# Residue substitutions in a nanobody against a Bacillales UPF0349 protein

The target was the UPF0349 protein KH172YL63_36010 from Bacillales, of which the sequence shown may be a single domain.

Target sequence: MKPIIEFCISNLASGAQKALEILERDPNLDVIEYGCLGYCGKCAQSFYALVNGEVVTGDTPEELVDHIYQFLEENPMF

Starting nanobody, numbered sequentially along the chain: QVQLQESGGGLVQPGGSLRLSCAASGTDYELDIMGWYRQAPGKERELVASIGITDSLKYAESVEGRFTISRDNVKNTLYLQMNSLKPEDTAMYYCRDIIGDSWGQGTQVTVSS

Predicted starting complex, target first:
Amino acid sequence: MKPIIEFCISNLASGAQKALEILERDPNLDVIEYGCLGYCGKCAQSFYALVNGEVVTGDTPEELVDHIYQFLEENPMF
Amino acid sequence: QVQLQESGGGLVQPGGSLRLSCAASGTDYELDIMGWYRQAPGKERELVASIGITDSLKYAESVEGRFTISRDNVKNTLYLQMNSLKPEDTAMYYCRDIIGDSWGQGTQVTVSS
């Protein structure tokens, strides 16, 4: 089962698009966009995504990607 | 498509050092997140070290303080400096393009007393 990476459309419009584009190159991830994920405060403070339902943040799109892969390594799926 | 080639493995005594290299070649690839993995006989392949887009570093607890991952983006080469080697470091070491999910063929590291 592939890890699921969920992006809020508002966060993408704020600059997280680069993170989504990088993650979409990985054939082992399911990357999904949603209109609202219920974390509006996060959109105002940092870039974020949900990784298997858990919030992961970054100060830049590149840092967000790095943090997502670190999270996946620490929380492997079987 | 990227091709990865590891080198620098070998036989070394405990306490010794080795430097692994991984040369990338091919077309239409970006090496944003790279890692070294190892697989010892009878064990599953495990992450040893990785370097992220922002040059953030991650190490397995068992190697932290002894191994150093680095890269040269001009040469498209990834390195693993391995110091204070122990017999439990014996494994086949693999270079990986983590995002593209491409692997090298591996280089054997053997630490024996």

Every structure and every binding outcome described here was computed, and none was measured.

## 1. G52P, K58Y and I98V

A first look at G52P, K58Y and I98V together suggested weaker predicted binding, and the starting design remained the current lead. In the lead, K58 (CDR2) formed a salt bridge with target E74, I98 (CDR3) packed against target Y69, and G52 (CDR2) made only slight contact with target D66. The model settled on no reliable placement for the variant, so its contacts could not be read. Tyrosine carries no positive charge to replace that of K58, which may have contributed, but the three substitutions were not separated.

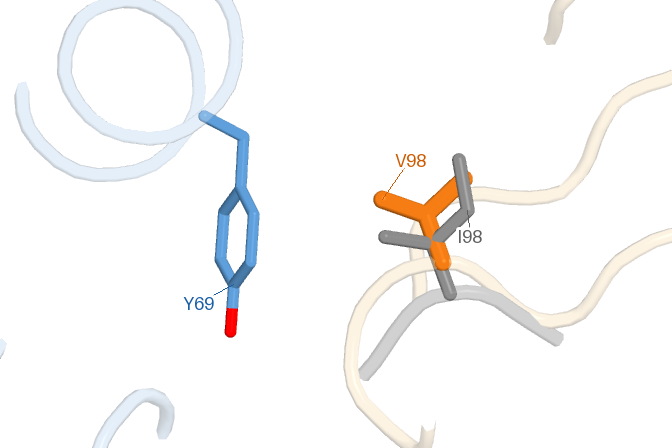
Close-up of I98V, with the old side chain in gray, the new one in orange and target residue Y69 in blue. Only one of the repeated predictions is pictured each time, with dashes for its possible hydrogen bonds; a bond that most other predictions lack is treated as absent in the text.

## 2. D32T, I33V and I53W

With D32T, I33V and I53W, the binder was predicted to hold the target less tightly, and the lead stayed unchanged. D32 (CDR1) had formed a salt bridge with target R25; T32 only grazed I22. V33 kept weak contacts where I33 (CDR1) had packed on Y69. W53 (CDR2) retained the contacts of I53 with I22, E62 and V65, along with its backbone hydrogen bond to D66, and added K18. The larger side chain therefore did not rescue the combination. The loss of the negative charge facing R25 is a plausible contributor, though not an isolated one.

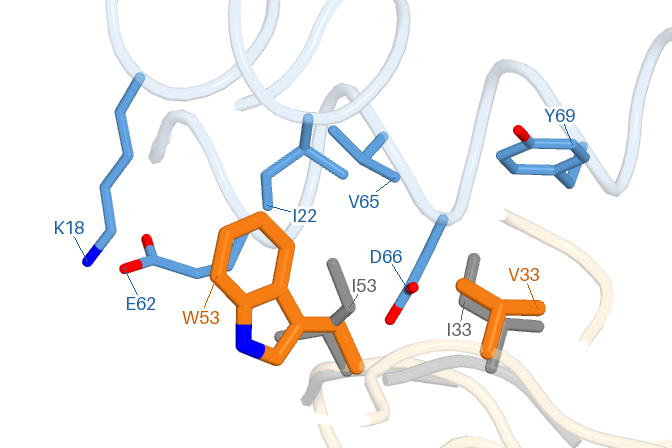
Close-up of I53W and I33V, with target residues K18, I22, E62, V65, D66 and Y69.

## 3. T54H

The third round concerned T54H alone, and predicted binding worsened by a large margin, so T54 was kept. This CDR2 threonine packed against target E62 and E63 and made two hydrogen bonds to D66, one of them through its backbone. With histidine, no dependable pose was obtained. Histidine is bulkier than threonine and may not have fitted a site already in close contact with the target, but the contacts cannot confirm this.

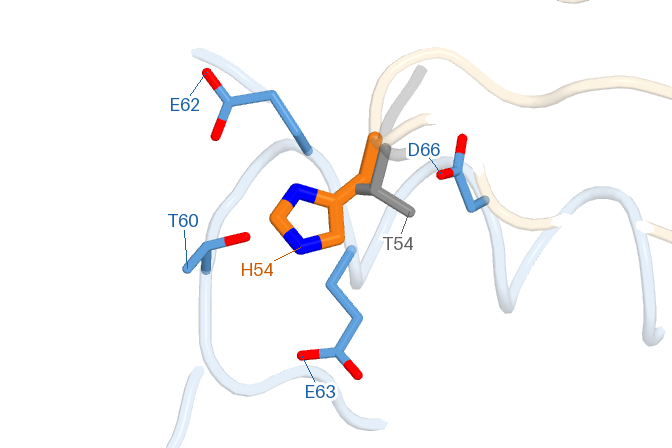
Close-up of T54H, with target residues T60, E62, E63 and D66.

## 4. G52F

A single change, G52F, seemed to help predicted binding, and it was carried forward into a new lead. G52 (CDR2) had barely met target D66. F52 packed against D66, Y69, Q70 and E73, and the neighboring I53 gained packing on D66. The hydrogen bond from S56 to D66 disappeared, evidently without cancelling the benefit. The likely reason is that a large aromatic side chain supplied contact surface that glycine lacks.

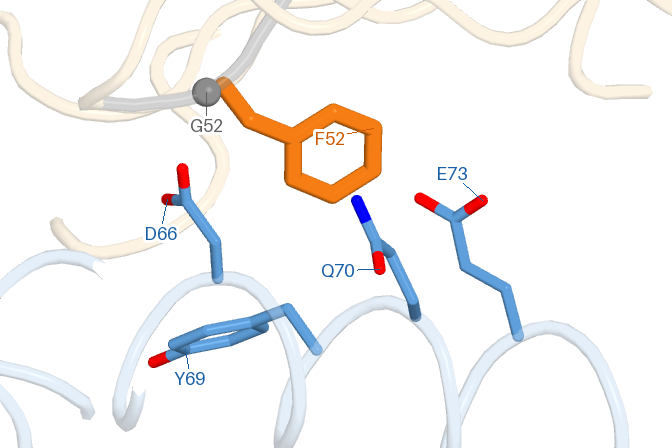
Close-up of G52F, with target residues D66, Y69, Q70 and E73.

## 5. L31N

With L31N, the binder was predicted to hold the target about as tightly as before, and the lead retained L31. The leucine (CDR1) had no steady contact with the target. N31 hydrogen-bonded to target K18, packed on I22 and made a backbone hydrogen bond to R25. Elsewhere, E30 lost its packing on R25, F52 on Y69, and T54 on D66. The new polar contacts were probably offset by these losses.

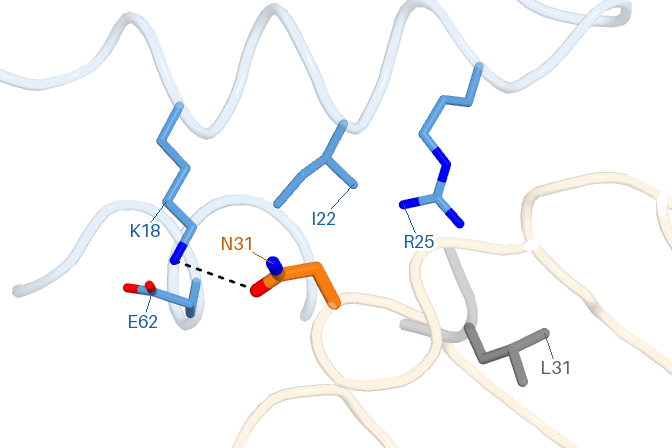
Close-up of L31N, with the old binder laid onto the new pose and target residues K18, I22, R25 and E62.

## 6. I99L

The substitution examined next was I99L, for which predicted binding worsened, and I99 was retained. The isoleucine (CDR3) packed on target R25, D26 and Y69. L99 kept Y69 and gained I22 but lost R25 and D26, while E30 also lost its packing on R25. Leucine is equally hydrophobic, so the difference probably lay in side-chain shape rather than polarity.

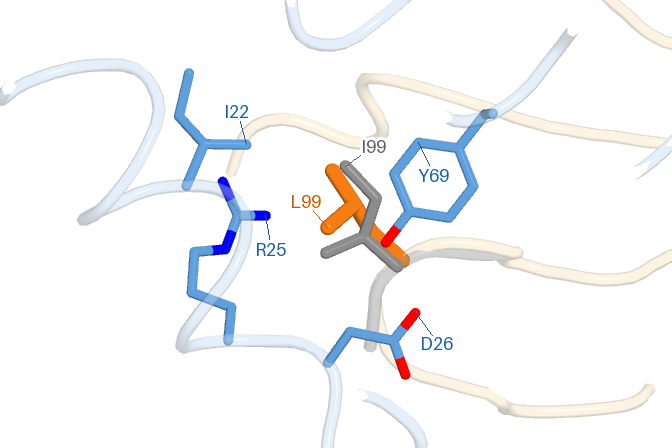
Close-up of I99L, with target residues I22, R25, D26 and Y69.

## 7. Y29F, L31N and G100T

The combination of Y29F, L31N and G100T appeared to improve predicted binding, and all three substitutions entered the new lead. N31 (CDR1) again gained its hydrogen bond to target K18, packing on I22 and backbone hydrogen bond to R25. T100 (CDR3) packed on R25, where G100 had made only slight contact. Position 29 (CDR1) had no steady contact before or after. Since L31N alone had been predicted neutral, the gain probably depended on at least one of its partners. Threonine offers side-chain surface that glycine does not, but neither Y29F nor G100T was tested alone.

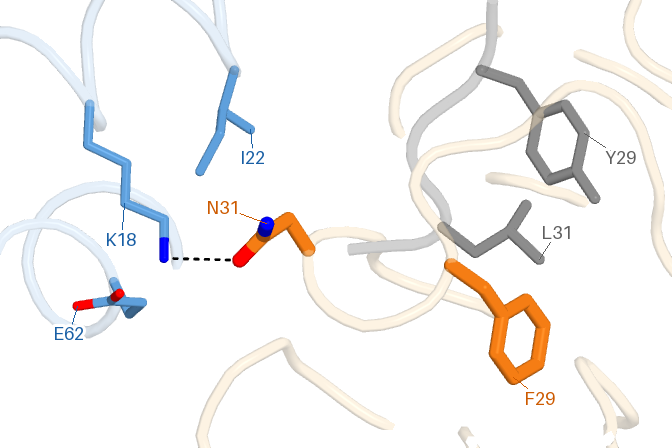
Close-up of L31N and Y29F, with the old binder laid onto the new pose and target residues K18, I22 and E62.

## 8. I53H, I99K and T100E

With I53H, I99K and T100E, the binder was predicted to hold the target far less tightly, and none was adopted. I53 (CDR2) had packed on target I22, E62, V65 and D66 and made a backbone hydrogen bond to D66; I99 and T100 (both CDR3) had met R25. The variant yielded no trustworthy pose. Replacing two hydrophobic residues with polar or charged ones was probably costly, and I99K also placed a positive charge where the lead had met the positively charged R25.

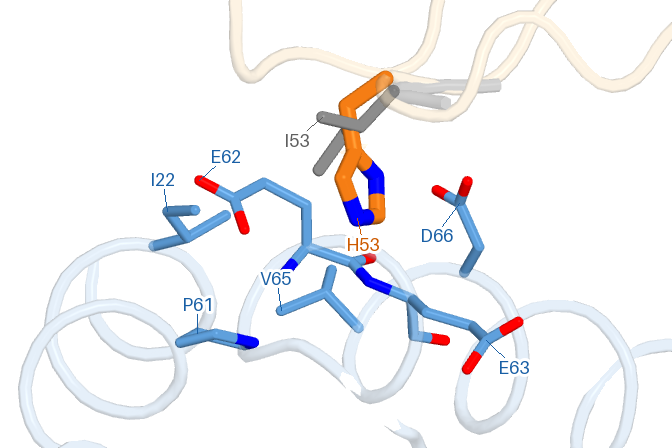
Close-up of I53H, with the variant laid onto the earlier design's pose and target residues I22, P61, E62, E63, V65 and D66.

## 9. N31R, I33L and K58S

The ninth round joined N31R, I33L and K58S, and predicted binding worsened greatly; the lead was unchanged. R31 lost the hydrogen bonds of N31 to target K18 and R25 and only skimmed K18, E21 and I22. L33 still packed on Y69, as I33 had. S58 lost the salt bridge between K58 and E73. The uncharged serine could not replace that salt bridge, while R31 added positive charge near K18 and R25. Either effect could have contributed.

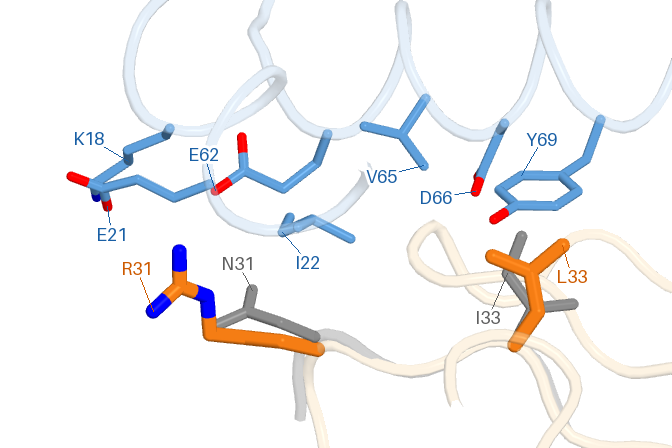
Close-up of N31R and I33L, with target residues K18, E21, I22, E62, V65, D66 and Y69.

## 10. I99Y

Tested alone, I99Y seemed to harm predicted binding severely, and I99 stayed in place. The isoleucine's packing on target R25, D26 and Y69 had no readable counterpart, because the tyrosine variant gave no reliable pose. Tyrosine is larger and carries a polar hydroxyl, so poor accommodation is a reasonable inference, though not one the contacts can show.

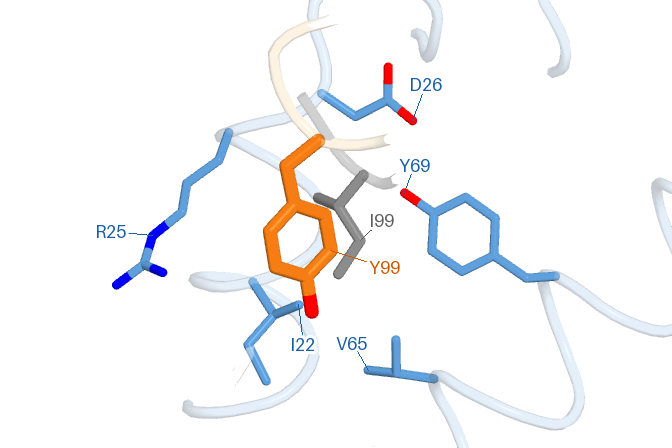
Close-up of I99Y, with target residues I22, R25, D26, V65 and Y69.

## 11. D28W, I53V and I99V

With D28W, I53V and I99V, the binder was predicted to hold the target less tightly, and the lead persisted. W28 (CDR1) packed on target E21, I22 and R25, where D28 had only touched R25. V53 kept the backbone hydrogen bond to D66 but packed on E62 alone. V99 lost D26 and gained I22, and N31 lost its backbone hydrogen bond to R25. The smaller valine at position 53 probably covered less hydrophobic surface, a loss that W28 did not visibly repay.

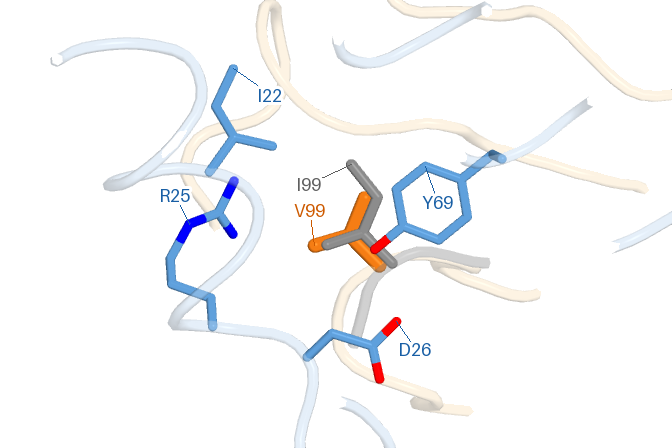
Close-up of I99V, with target residues I22, R25, D26 and Y69.

## 12. F52H, I98V and T100Y

Round twelve covered F52H, I98V and T100Y, and predicted binding again worsened, leaving the lead intact. H52 kept packing on target D66 but lost Q70. V98 packed on Y69, and Y100 still packed on R25. The salt bridge to R25 passed from D32 to D28, and N31 lost its backbone hydrogen bond to R25. Histidine's smaller, more polar ring may have suited position 52 less well than phenylalanine, but the shared test leaves this open.

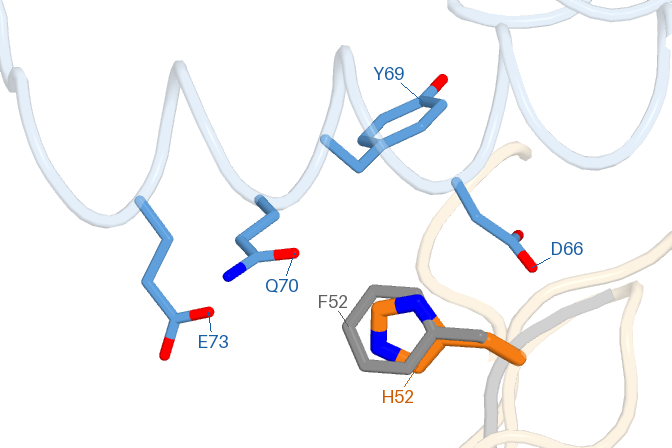
Close-up of F52H, with target residues D66, Y69, Q70 and E73.

## 13. I53P

The single substitution I53P seemed strongly detrimental to predicted binding, and I53 was kept. The isoleucine had combined packing on target I22, E62, V65 and D66 with a backbone hydrogen bond to D66. No dependable pose emerged with proline. Its ring restricts the backbone, which probably matters at a position that bonds through its backbone.

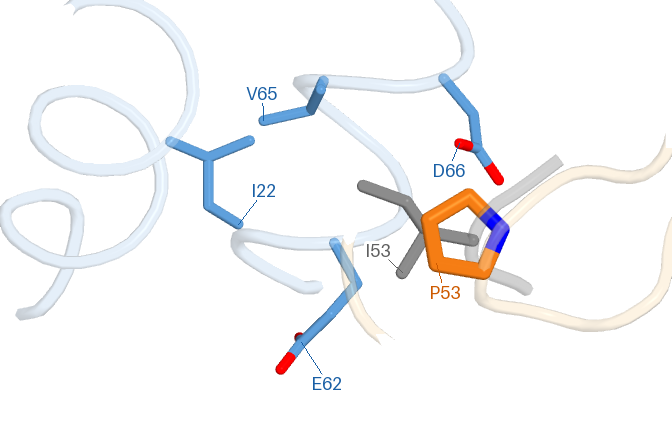
Close-up of I53P, with the variant laid onto the earlier design's pose and target residues I22, E62, V65 and D66.

## 14. N31R, F52W and I99G

With N31R, F52W and I99G, the binder was predicted to hold the target far less tightly, and the lead stood. N31 had bonded to target K18 and R25, F52 had packed on D66 and Q70, and I99 had packed on R25, D26 and Y69. No reliable pose remained for comparison. Glycine removed the whole hydrophobic side chain at position 99, a likely contributor, but the result does not judge F52W on its own.

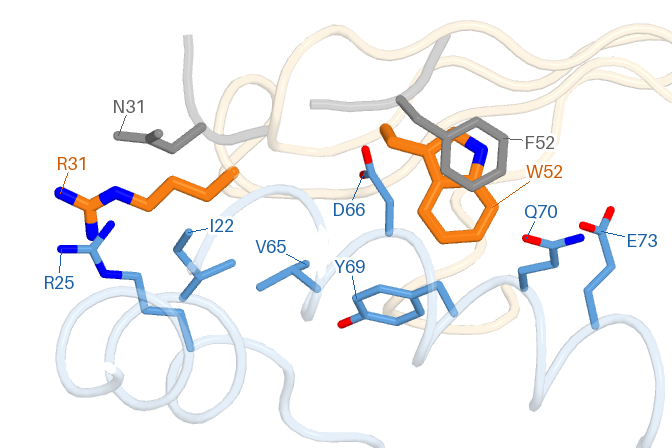
Close-up of N31R and F52W, with target residues I22, R25, V65, D66, Y69, Q70 and E73.

## 15. E30D, N31F and D32L

The CDR1 set E30D, N31F and D32L was examined together; predicted binding worsened, and the lead was kept. D30 gained a salt bridge with target R25, while L32 lost the one made by D32 and packed on I22 instead. F31 had no steady contact, so the links of N31 to K18, I22 and R25 were gone. Phenylalanine cannot replace asparagine's side-chain hydrogen bonding, which probably outweighed the relocated salt bridge.

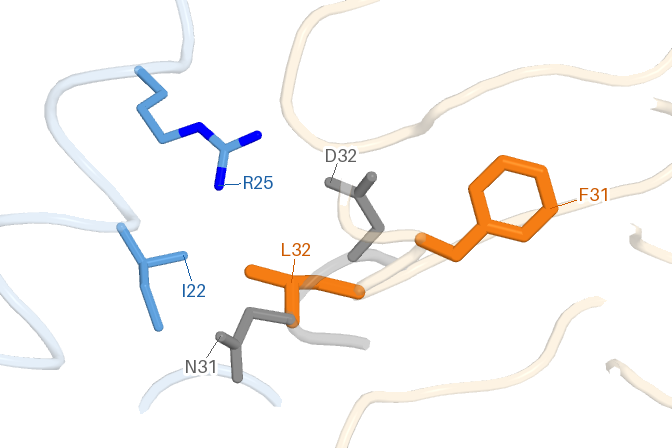
Close-up of N31F and D32L, with the old binder laid onto the new pose and target residues I22 and R25.

## 16. F52N

The last substitution, F52N, seemed to weaken predicted binding severely, and F52 was retained. The phenylalanine had packed on target D66 and Q70, whereas the asparagine variant gave no trustworthy pose. Loss of the aromatic surface is the probable reason, though not a complete one, since the starting design had held a pose with glycine there.

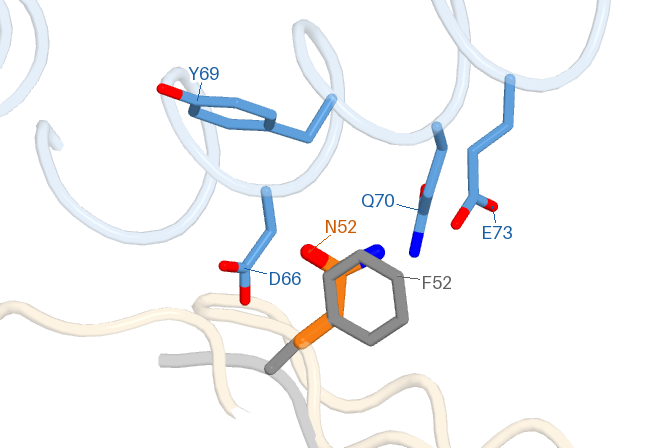
Close-up of F52N, with the variant laid onto the earlier design's pose and target residues D66, Y69, Q70 and E73.

## 17. The final design and what the target favors

The best design overall was the lead from round 7, which carried Y29F, L31N, G52F and G100T. It was predicted to bind far better than the starting nanobody, with moderate confidence in its interface.

Final nanobody: QVQLQESGGGLVQPGGSLRLSCAASGTDFENDIMGWYRQAPGKERELVASIFITDSLKYAESVEGRFTISRDNVKNTLYLQMNSLKPEDTAMYYCRDIITDSWGQGTQVTVSS

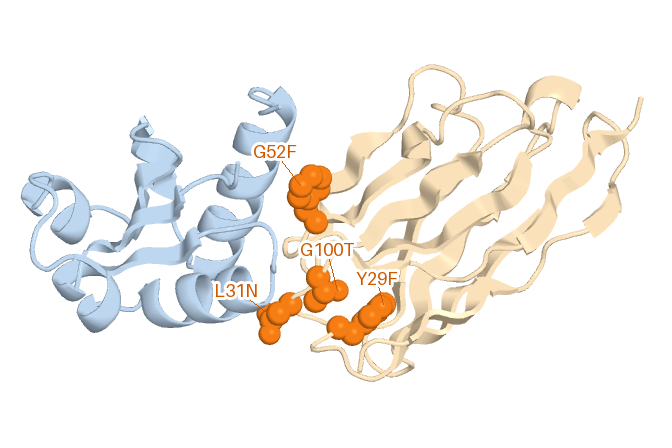
The whole final complex, with the target in pale blue, the binder in pale orange and the side chains that differ from the start as orange spheres.

The predictions favor a hydrophobic center flanked by polar and charged contacts. At position 99, isoleucine was preferred: leucine was worse and tyrosine far worse when tested alone, and sets containing valine, lysine or glycine also failed to improve on it. Position 53 favored isoleucine with a free backbone, and proline is best avoided there; tryptophan, valine and histidine appeared only in losing combinations. Position 52 favored phenylalanine over glycine and, strongly, over asparagine, while histidine and tryptophan remain unresolved. Threonine at position 54 should be kept in preference to histidine.

Around this center, charge appeared to matter. An acidic residue at position 32 suited target R25, and a lysine at position 58 suited target E73 or E74, although both were altered only within combinations. Asparagine at position 31 made useful contacts but was neutral alone, and arginine or phenylalanine there accompanied losses. Threonine at position 100 belonged to the best set, without proof of its separate value. D97 and D101, predicted to contact target R25 and N28, were never varied and are most safely left alone.